# A Minibinder on the Endoribonuclease YbeY

The target is the endoribonuclease YbeY from Candidatus Kinetoplastibacterium.

Target sequence: MRKANLNPTAKLSLSIQYATQNCEIPRWKIRKWVRKSIESTTNFISKEIKSIIITVRLVEEEEGRLLNKSFRNKDYATNVLTFEYGITENLLTADLVLCLPIIYKEAEEQNKNRFEHAAHIVIHGVLHALGFDHKEHLEALEMESIEISILENLKIKNPYEQ

Starting binder sequence: QKSYSELVFEALEKLPDSEPAKSFFSLEKEFDAKSDRYDELSLKASSSSGEEKEEIKKEMAEIDADLMIIDESIDAISEELVKMLEAQ

Co-folded model of the target and the binder:
């Protein structure tokens, strides 16, 4: 169900850092994807959260690998890493690290548009930052349903259809 | 030490009535409105053909350019806000 005239969306402070020279994605699209994810989840996040601070860092494979190794003890680059730094009563803070070479490689391998796949990965990362989880089956279905809804509003086909 | 995003947030919280903060919020509202219009046009274009589709695509290109400028302006205002905060 599409929400209408619900509670105001939490205020976003977004920083986008480029640790790569090879980014074809317009910066405004990353901002759009983050803002749409927050807007679409207003009913699912605590009404006490009035502000959200997100930094999105776009990295090459080496930095992605080092970060994944340091923080998850996995010696390979992954498409997105989400770092949750804590929640005060009014403020949520998180970082997303996007490894563009991995995202682009995945898009090619899955025969997906690069921008559409990146959108899904950013949305996925933002949902994690907002406290959504997919460790259990029911949680995974709920998270996927929200991702599909956000992507539909962006006119992107459901990535879970096979 | 505080991240850049944390400094922007602090500036918005402490200086909400400053001209840069008002501009920041105004730009965010404009960004959302134009982003929504872009999506509306994208849907309309998918069900259109010929000359109508070309006109829709032209408007989408104009909005794309506007969104690039707005995004850059939000970033520039964010830098101004951090400088204002540091001057406190």
């Amino acid at each position: 169900m599409r929400k209408a005239n619900l509670n105001p969306t939490a205020k976003l402070s977004l920083s986008i850092q480029y640790a790569t020279q090879n980014c074809e994605i317009p910066r405004w699209k990353i901002r759009k994807w983050v803002r749409k994810s927050i807007e679409s989840t207003t009913n699912f996040i605590s009404k006490e959260i009035k502000s959200i601070i997100i930094t999105v860092r776009l990295v090459e494979e080496e930095e992605g690998r080092l970060l994944n190794k340091s923080f998850r003890n996995k010696d390979y680059a992954t498409n997105v890493l989400t770092f949750e730094y804590g929640i005060t009563e009014n403020l949520l803070t998180a970082d997303l690290v996007l490894c563009l070479p991995i995202i682009y490689k995945e898009a090619e391998e899955q025969n997906k548009n690069r921008f559409e796949h990146a959108a899904h990965i950013v949305i996925h990362g933002v949902l994690h930052a907002l406290g959504f989880d997919h460790k259990e089956h029911l949680e995974a279905l709920e998270m996927e349903s929200i991702e599909i809804s956000i992507l539909e509003n962006l006119k992107i086909k459901n990535p879970y259809e096979q | 030490q505080k991240s850049y995003s944390e400094l922007v947030f602090e500036a918005l919280e402490k200086l909400p009535d400053s001209e840069p903060a008002k501009s920041f919020f105004s730009l965010e509202k404009e960004f959302d409105a134009k982003s929504d219009r872009y999506d509306e046009l994208s849907l309309k274009a998918s069900s259109s053909s010929g000359e109508e589709k070309e006109e829709i695509k032209k408007e989408m290109a104009e909005i794309d350019a506007d969104l690039m400028i707005i995004d850059e302006s939000i970033d520039a205002i964010s830098e101004e806000l951090v400088k204002m905060l540091e001057a406190q």

Every structure and outcome below is computed by a prediction model, not measured, and real binding may differ.

## Phe25→Leu with Asp71→Asn

Binder with Phe25→Leu and Asp71→Asn: predicted to be a far weaker hit than the incumbent, here the starting design. In the incumbent, Phe25 on helix 2 packs against target Lys11, while Asp71 on helix 3 packs on target Arg27 and Trp28 and forms salt bridges with Arg27 and Arg31. With both replacements the model finds no reliable placement for the binder. A likely contributor is the lost negative charge at 71, since asparagine cannot pair ionically with two arginines. The two effects are not separated, and the incumbent stays.

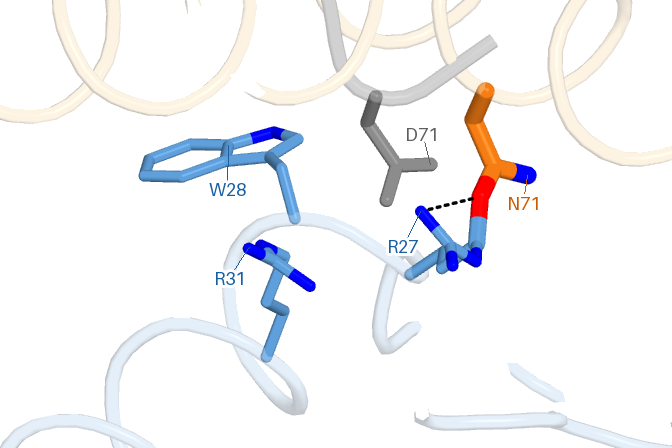
Asp71→Asn beside target Arg27, Trp28 and Arg31, with the old side chain gray, the new one orange and the target's residues blue. Throughout, dashed lines are the polar contacts of just the one model drawn; only those that persist from model to model count as bonds in the text.

## Leu15→Phe with Asp36→Glu

Leu15→Phe and Asp36→Glu vs. the incumbent: far weaker, by prediction. Position 15 lies in a loop and has no lasting target contact as either leucine or phenylalanine. Asp36, on helix 2, forms a salt bridge with target Lys36; Glu36 makes no stable contact. Glutamate keeps the charge but is longer, so side-chain length may matter here as well as charge. Neither replacement is carried forward.

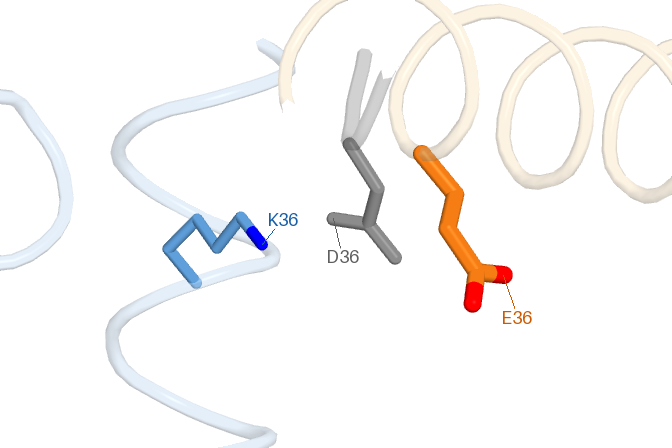
Asp36→Glu beside target Lys36.

## Phe31→Tyr with Asp36→Asn

Phe31→Tyr and Asp36→Asn on the target: a probable, and large, impairment. Phe31 sits on helix 2 and packs across target Trp28, Arg31, Lys32 and Arg35; Asp36, further along the same helix, pairs with target Lys36. The altered binder has no dependable predicted pose, so its new contacts cannot be read. Asparagine removes the charge that Lys36 pairs with, which may contribute, while the share due to tyrosine's added hydroxyl remains unknown. The incumbent is unchanged.

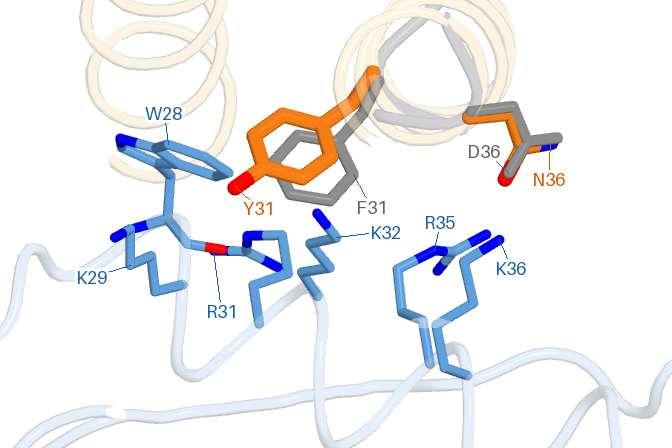
Phe31→Tyr and Asp36→Asn, laid onto the earlier design's pose, near target Trp28, Lys29, Arg31, Lys32, Arg35 and Lys36.

## Asp39→Glu with Leu67→Ile

In this binder, Asp39→Glu and Leu67→Ile are predicted to reduce binding sharply. Asp39 on helix 2 forms a salt bridge with target Lys32, and Leu67 on helix 3 packs on target Trp28. After the replacements the model cannot settle the binder on the surface. Both changes are conservative, one keeping the charge and the other the greasy character, so the cause may lie in side-chain length or shape. Neither is kept.

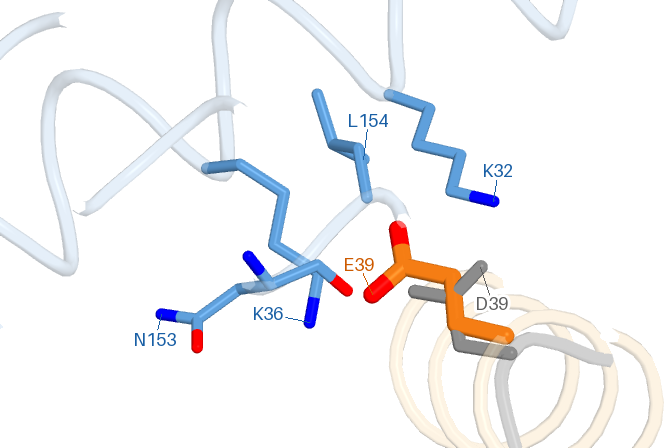
Asp39→Glu, laid onto the earlier design's pose, near target Lys32, Lys36, Asn153 and Leu154.

## Tyr4→His with Glu28→Ile

Binder with Tyr4→His and Glu28→Ile: a much weaker predicted hit than the incumbent. Tyr4 on helix 1 only grazes target Ser15. Glu28 on helix 2 does more, packing on target Arg35 and forming a salt bridge with it. The pose becomes uncertain once both are replaced. Isoleucine cannot supply the negative charge that Arg35 pairs with, a plausible part of the loss, though histidine's share is not isolated. The incumbent stands.

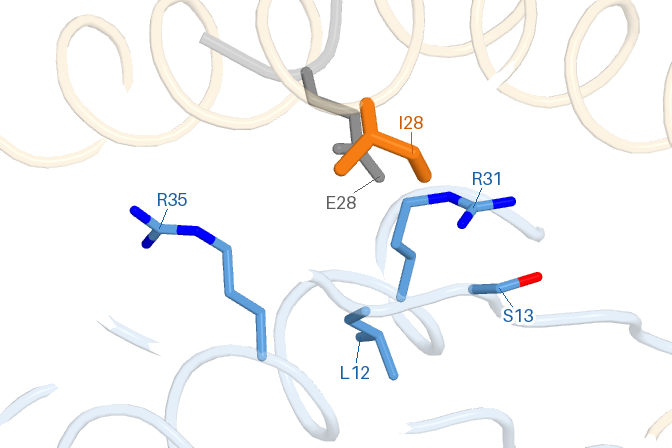
Glu28→Ile near target Leu12, Ser13, Arg31 and Arg35.

## Asp39→Arg with Leu67→Phe

Asp39→Arg and Leu67→Phe vs. the incumbent: far weaker in the prediction. Again the affected contacts are the salt bridge from Asp39 to target Lys32 and the packing of Leu67 on target Trp28, and again no trustworthy pose emerges. Arginine reverses the charge at 39 and would probably repel Lys32. Phenylalanine is bulkier than leucine, but its separate effect is unknown. Both replacements are dropped.

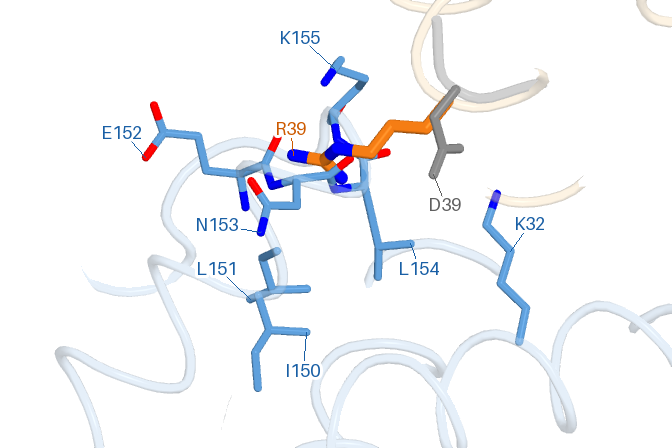
Asp39→Arg, laid onto the earlier design's pose, near target Lys32 and the stretch from Ile150 to Lys155.

## Ser5→Ala with Ile74→Trp

Ser5→Ala and Ile74→Trp on the target: a probable improvement. Ser5 on helix 1 hydrogen-bonds through its backbone to target Ser13, and through its side chain to the backbone of Ser15 and to Thr55. Ala5 keeps only the backbone bond to Ser13. On helix 3, Ile74 packs on target Arg31, whereas Trp74 reaches both Arg31 and Arg35. Tryptophan's larger surface may offset the lost hydrogen bonds, but the pair is tested only together. Both replacements enter the new incumbent.

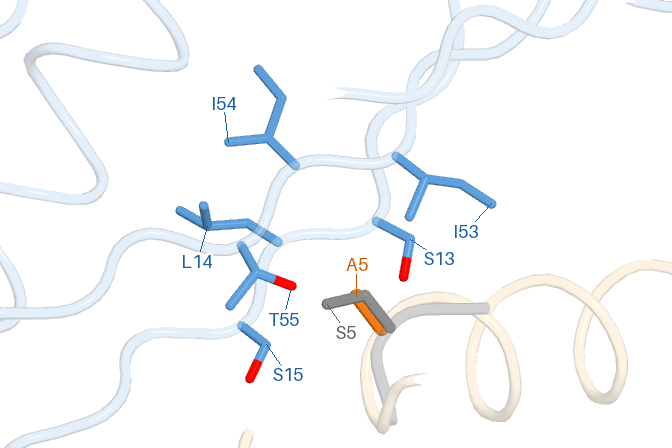
Ser5→Ala near target Ser13, Leu14, Ser15, Ile53, Ile54 and Thr55.

## Tyr4→Phe with Trp74→Ile

In this binder, Tyr4→Phe and Trp74→Ile are predicted to boost binding. Phe4, like Tyr4, merely grazes target Ser15. Ile74 returns to packing on target Arg31 alone, giving up Arg35. Elsewhere, binder Asp39 gains a salt bridge with target Lys36, while binder Asp36 comes near the like-charged target Glu39. The extra salt bridge may help, but these contacts do not clearly account for the gain. Phe4 and Ile74 are carried forward alongside Ala5.

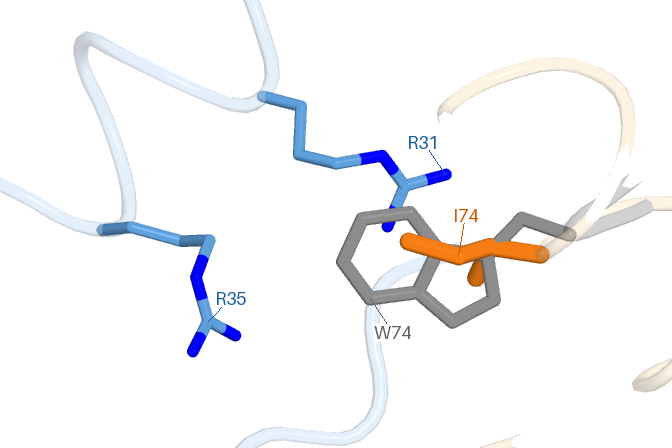
Trp74→Ile near target Arg31 and Arg35.

## Ala5→Pro with Glu6→Val and Phe31→Leu

Binder with Ala5→Pro, Glu6→Val and Phe31→Leu: predicted to be a far weaker hit than the incumbent. On helix 1, Pro5 keeps the backbone hydrogen bond to target Ser13 and adds packing on Ser15 and Ile53; Val6 still packs on Ile53, as Glu6 does. On helix 2, Leu31 touches only target Arg31, where Phe31 also covers Trp28, Lys32 and Arg35. Losing the broad aromatic ring is a reasonable partial explanation. Binder Asp39 also loses its salt bridge with Lys36, and Asp71 its salt bridge with Arg31. None of the three replacements is retained.

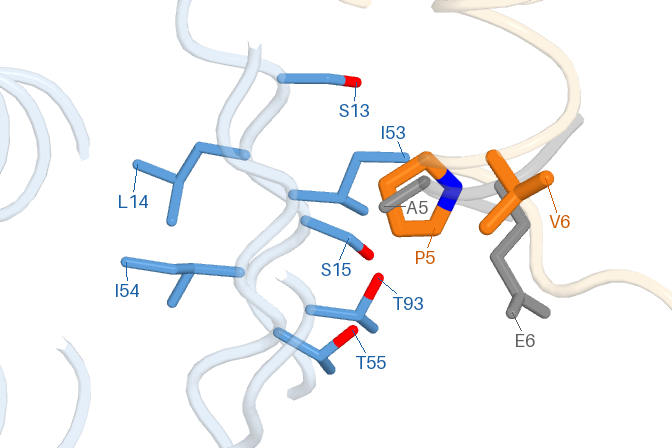
Ala5→Pro and Glu6→Val near target Ser13, Leu14, Ser15, Ile53, Ile54, Thr55 and Thr93.

## Phe9→Tyr with Ser42→Lys and Leu43→Gly

Phe9→Tyr, Ser42→Lys and Leu43→Gly vs. the incumbent: stronger, by prediction. Tyr9 on helix 1 packs on target Ser51, Ile53 and Leu91, just as Phe9 does. On helix 2, Ser42 only brushes target Lys155, while Lys42 packs on it and hydrogen-bonds through its side chain to the backbone of Leu154. Position 43 changes little, from no lasting contact to a faint one with Lys155. Binder Asp39 gives up Lys36 but now packs on Leu154. Lysine's longer, polar-tipped side chain may explain part of the gain, though no replacement is isolated. All three join the incumbent.

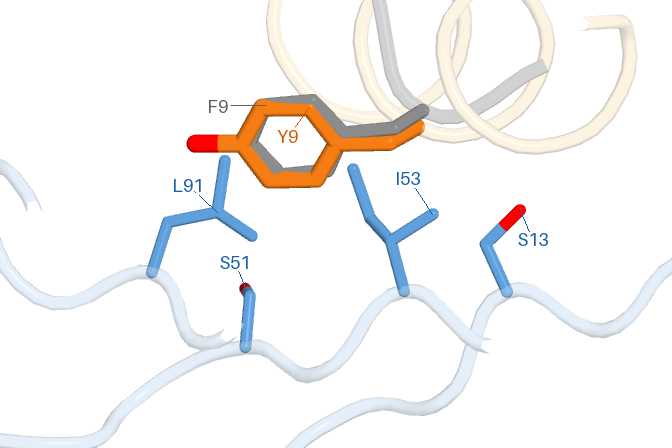
Phe9→Tyr near target Ser13, Ser51, Ile53 and Leu91.

## Glu28→Lys with Asp36→Phe

Glu28→Lys and Asp36→Phe on the target: a probable, large impairment. Both positions lie on helix 2, where Glu28 pairs with target Arg35 and Asp36 with target Lys36. The changed binder has no pose the model trusts. Two negative charges vanish from a surface rich in positive ones, and Lys28 adds a like charge near Arg35, so electrostatics probably contribute. The incumbent remains.

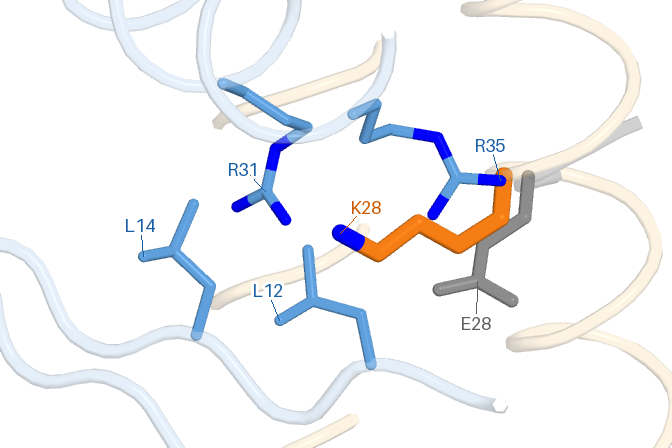
Glu28→Lys, laid onto the earlier design's pose, near target Leu12, Leu14, Arg31 and Arg35.

## Ala5→Gly with Lys42→Ser

In this binder, Ala5→Gly and Lys42→Ser are predicted to reduce binding greatly. Gly5 retains the backbone hydrogen bond to target Ser13. Ser42 loses the hydrogen bond to the backbone of target Leu154 and merely brushes Lys155. The shorter side chain at 42 may cost something, but serine is also present there in earlier incumbents, so these contacts alone do not explain so large a drop. Ala5 and Lys42 stay.

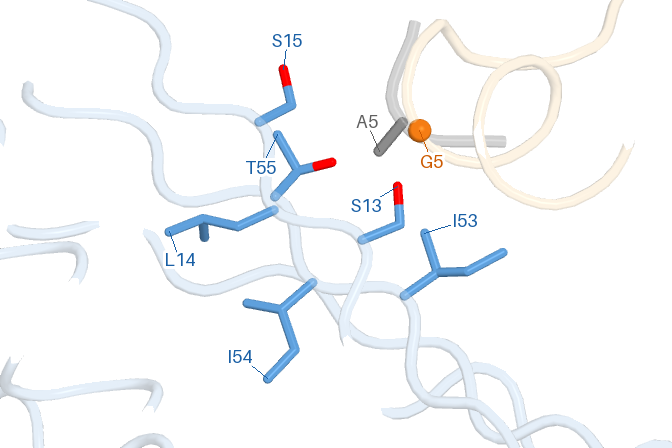
Ala5→Gly near target Ser13, Leu14, Ser15, Ile53, Ile54 and Thr55.

## Phe4→Met with Ala5→Leu

Binder with Phe4→Met and Ala5→Leu: a far weaker predicted hit than the incumbent. Met4 loses even the light touch on target Ser15. Leu5 packs on target Ser13, Leu14, Ser15 and Ile53, but its backbone hydrogen bond to Ser13 is gone. Binder Glu6 also leaves Ile53, and Lys42 loses its bond to Leu154. Leucine's added bulk may disturb the fit, showing that more packing at one position need not help the whole. Neither replacement is kept.

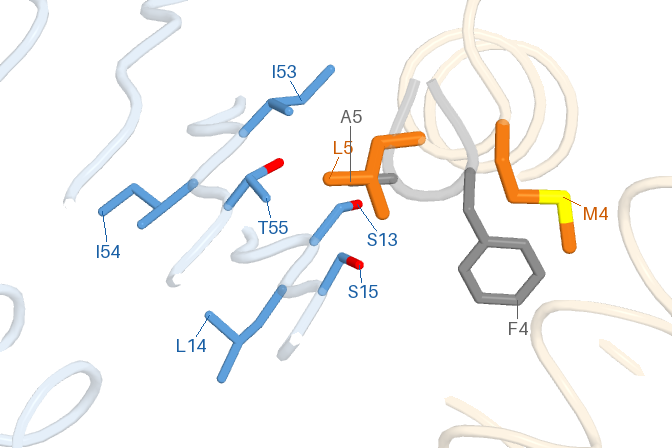
Phe4→Met and Ala5→Leu near target Ser13, Leu14, Ser15, Ile53, Ile54 and Thr55.

## Ser3→Asp with Tyr38→Ser

Ser3→Asp and Tyr38→Ser vs. the incumbent: far weaker, by prediction. Ser3, in a loop, lightly touches target Thr55; Tyr38, on helix 2, packs on target Trp28. In the variant the whole binder sits differently: Asp3 lies near target Asn113 and Phe115, and Ser38 near Ser13. Serine cannot replace tyrosine's aromatic surface against Trp28, which may help to unsettle the original pose. The incumbent is retained.

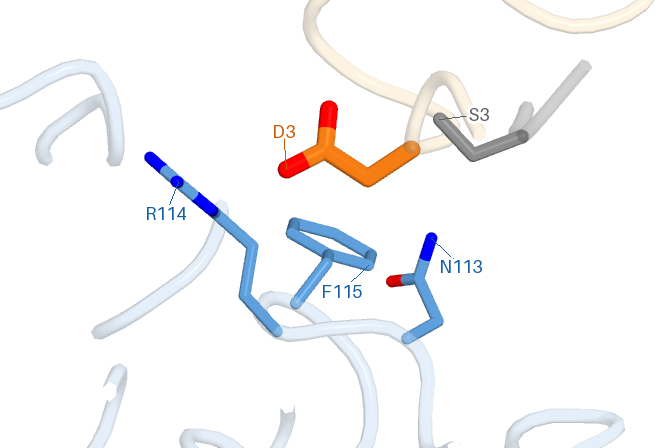
Ser3→Asp near target Asn113, Arg114 and Phe115, with the old binder laid onto the new pose.

## Glu28→Arg with Leu67→Glu

Glu28→Arg and Leu67→Glu on the target: a probable impairment, and a large one. Glu28 normally pairs with target Arg35, and Leu67 on helix 3 packs on target Trp28. No reliable pose survives the double replacement. Arg28 would place positive charge near Arg35, and Glu67 puts a charge where a greasy side chain packs; either could contribute. Both are set aside.

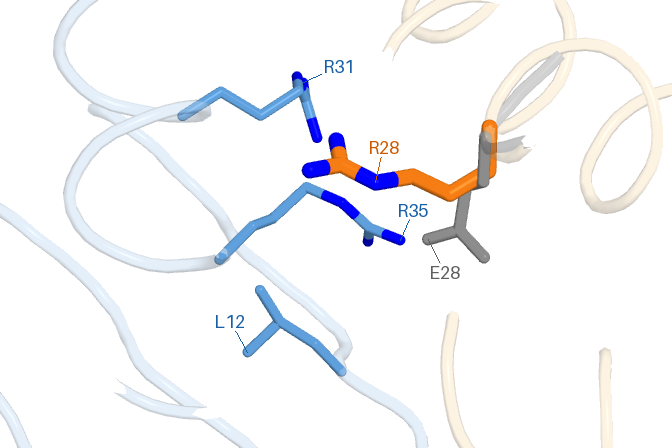
Glu28→Arg, laid onto the earlier design's pose, near target Leu12, Arg31 and Arg35.

## Asp32→Phe with Asp39→Glu and Asp71→Asn

In this binder, Asp32→Phe, Asp39→Glu and Asp71→Asn are predicted to reduce binding severely. On helix 2, Asp32 pairs with target Arg35, and Asp39 pairs with Lys32 while packing on Leu154. On helix 3, Asp71 pairs with Arg27 and Arg31. The model again places the variant without confidence. Two of the replacements remove negative charge facing arginines, a likely but unisolated cause. The incumbent is unchanged.

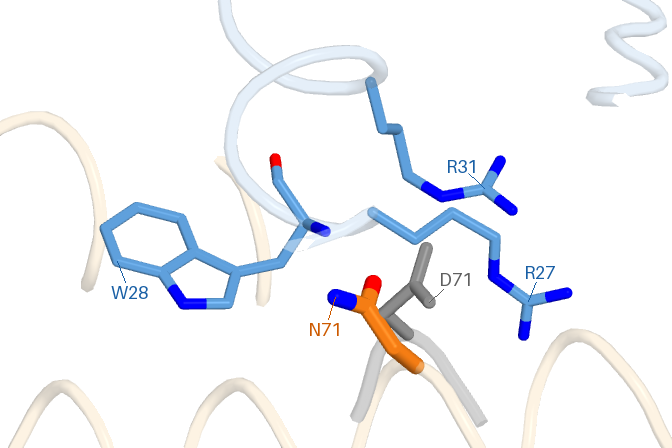
Asp71→Asn, laid onto the earlier design's pose, near target Arg27, Trp28 and Arg31.

## The best design

The overall best is the incumbent formed at the Phe9→Tyr, Ser42→Lys and Leu43→Gly step. It also carries Tyr4→Phe and Ser5→Ala, with isoleucine at 74 as at the start. It is predicted to be a far stronger hit than the starting design, with a confidently modelled interface.

Best binder sequence: QKSFAELVYEALEKLPDSEPAKSFFSLEKEFDAKSDRYDELKGKASSSSGEEKEEIKKEMAEIDADLMIIDESIDAISEELVKMLEAQ

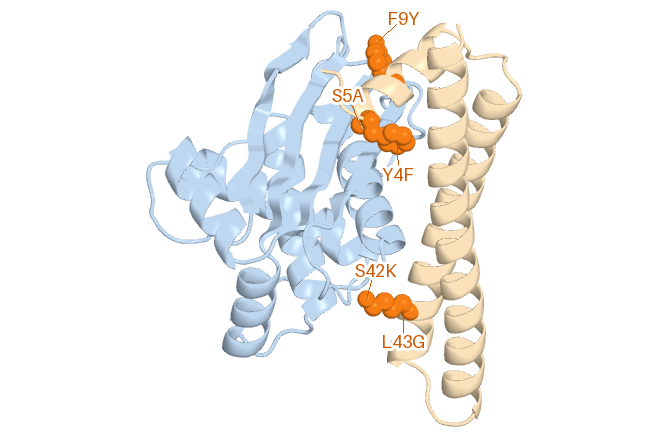
The whole final complex, with the target pale blue, the binder pale orange and the side chains that differ from the start shown as orange spheres.

## What this target wants from a binder

The predictions favor a negatively charged face against the target's basic helix. Binder Glu28 and Asp32 meet Arg35, Asp36 meets Lys36, Asp39 meets Lys32, and Asp71 meets Arg27 and Arg31. Every replacement tried at these positions falls in a much weaker variant, including the swaps between aspartate and glutamate at 36 and 39. Keeping both charge and length is therefore the safer course, although each was changed alongside something else.

Around target Trp28, the predictions favor Phe31, Tyr38 and Leu67. Tyrosine or leucine at 31, serine at 38, and isoleucine, phenylalanine or glutamate at 67 all appear in much weaker variants, again never alone.

Against the target's strands, small Ala5 is favored: proline, glycine and leucine there all accompany large predicted losses. An aromatic residue suits position 9, where phenylalanine and tyrosine make the same contacts. At the far end of helix 2, Lys42 is promising for its reach to Leu154 and Lys155. Position 74 tolerates both isoleucine and tryptophan, with no clear preference.

What to avoid, on these predictions, is positive charge at 28 or 39, loss of negative charge along the basic helix, and added bulk at 5 pursued merely for more contact.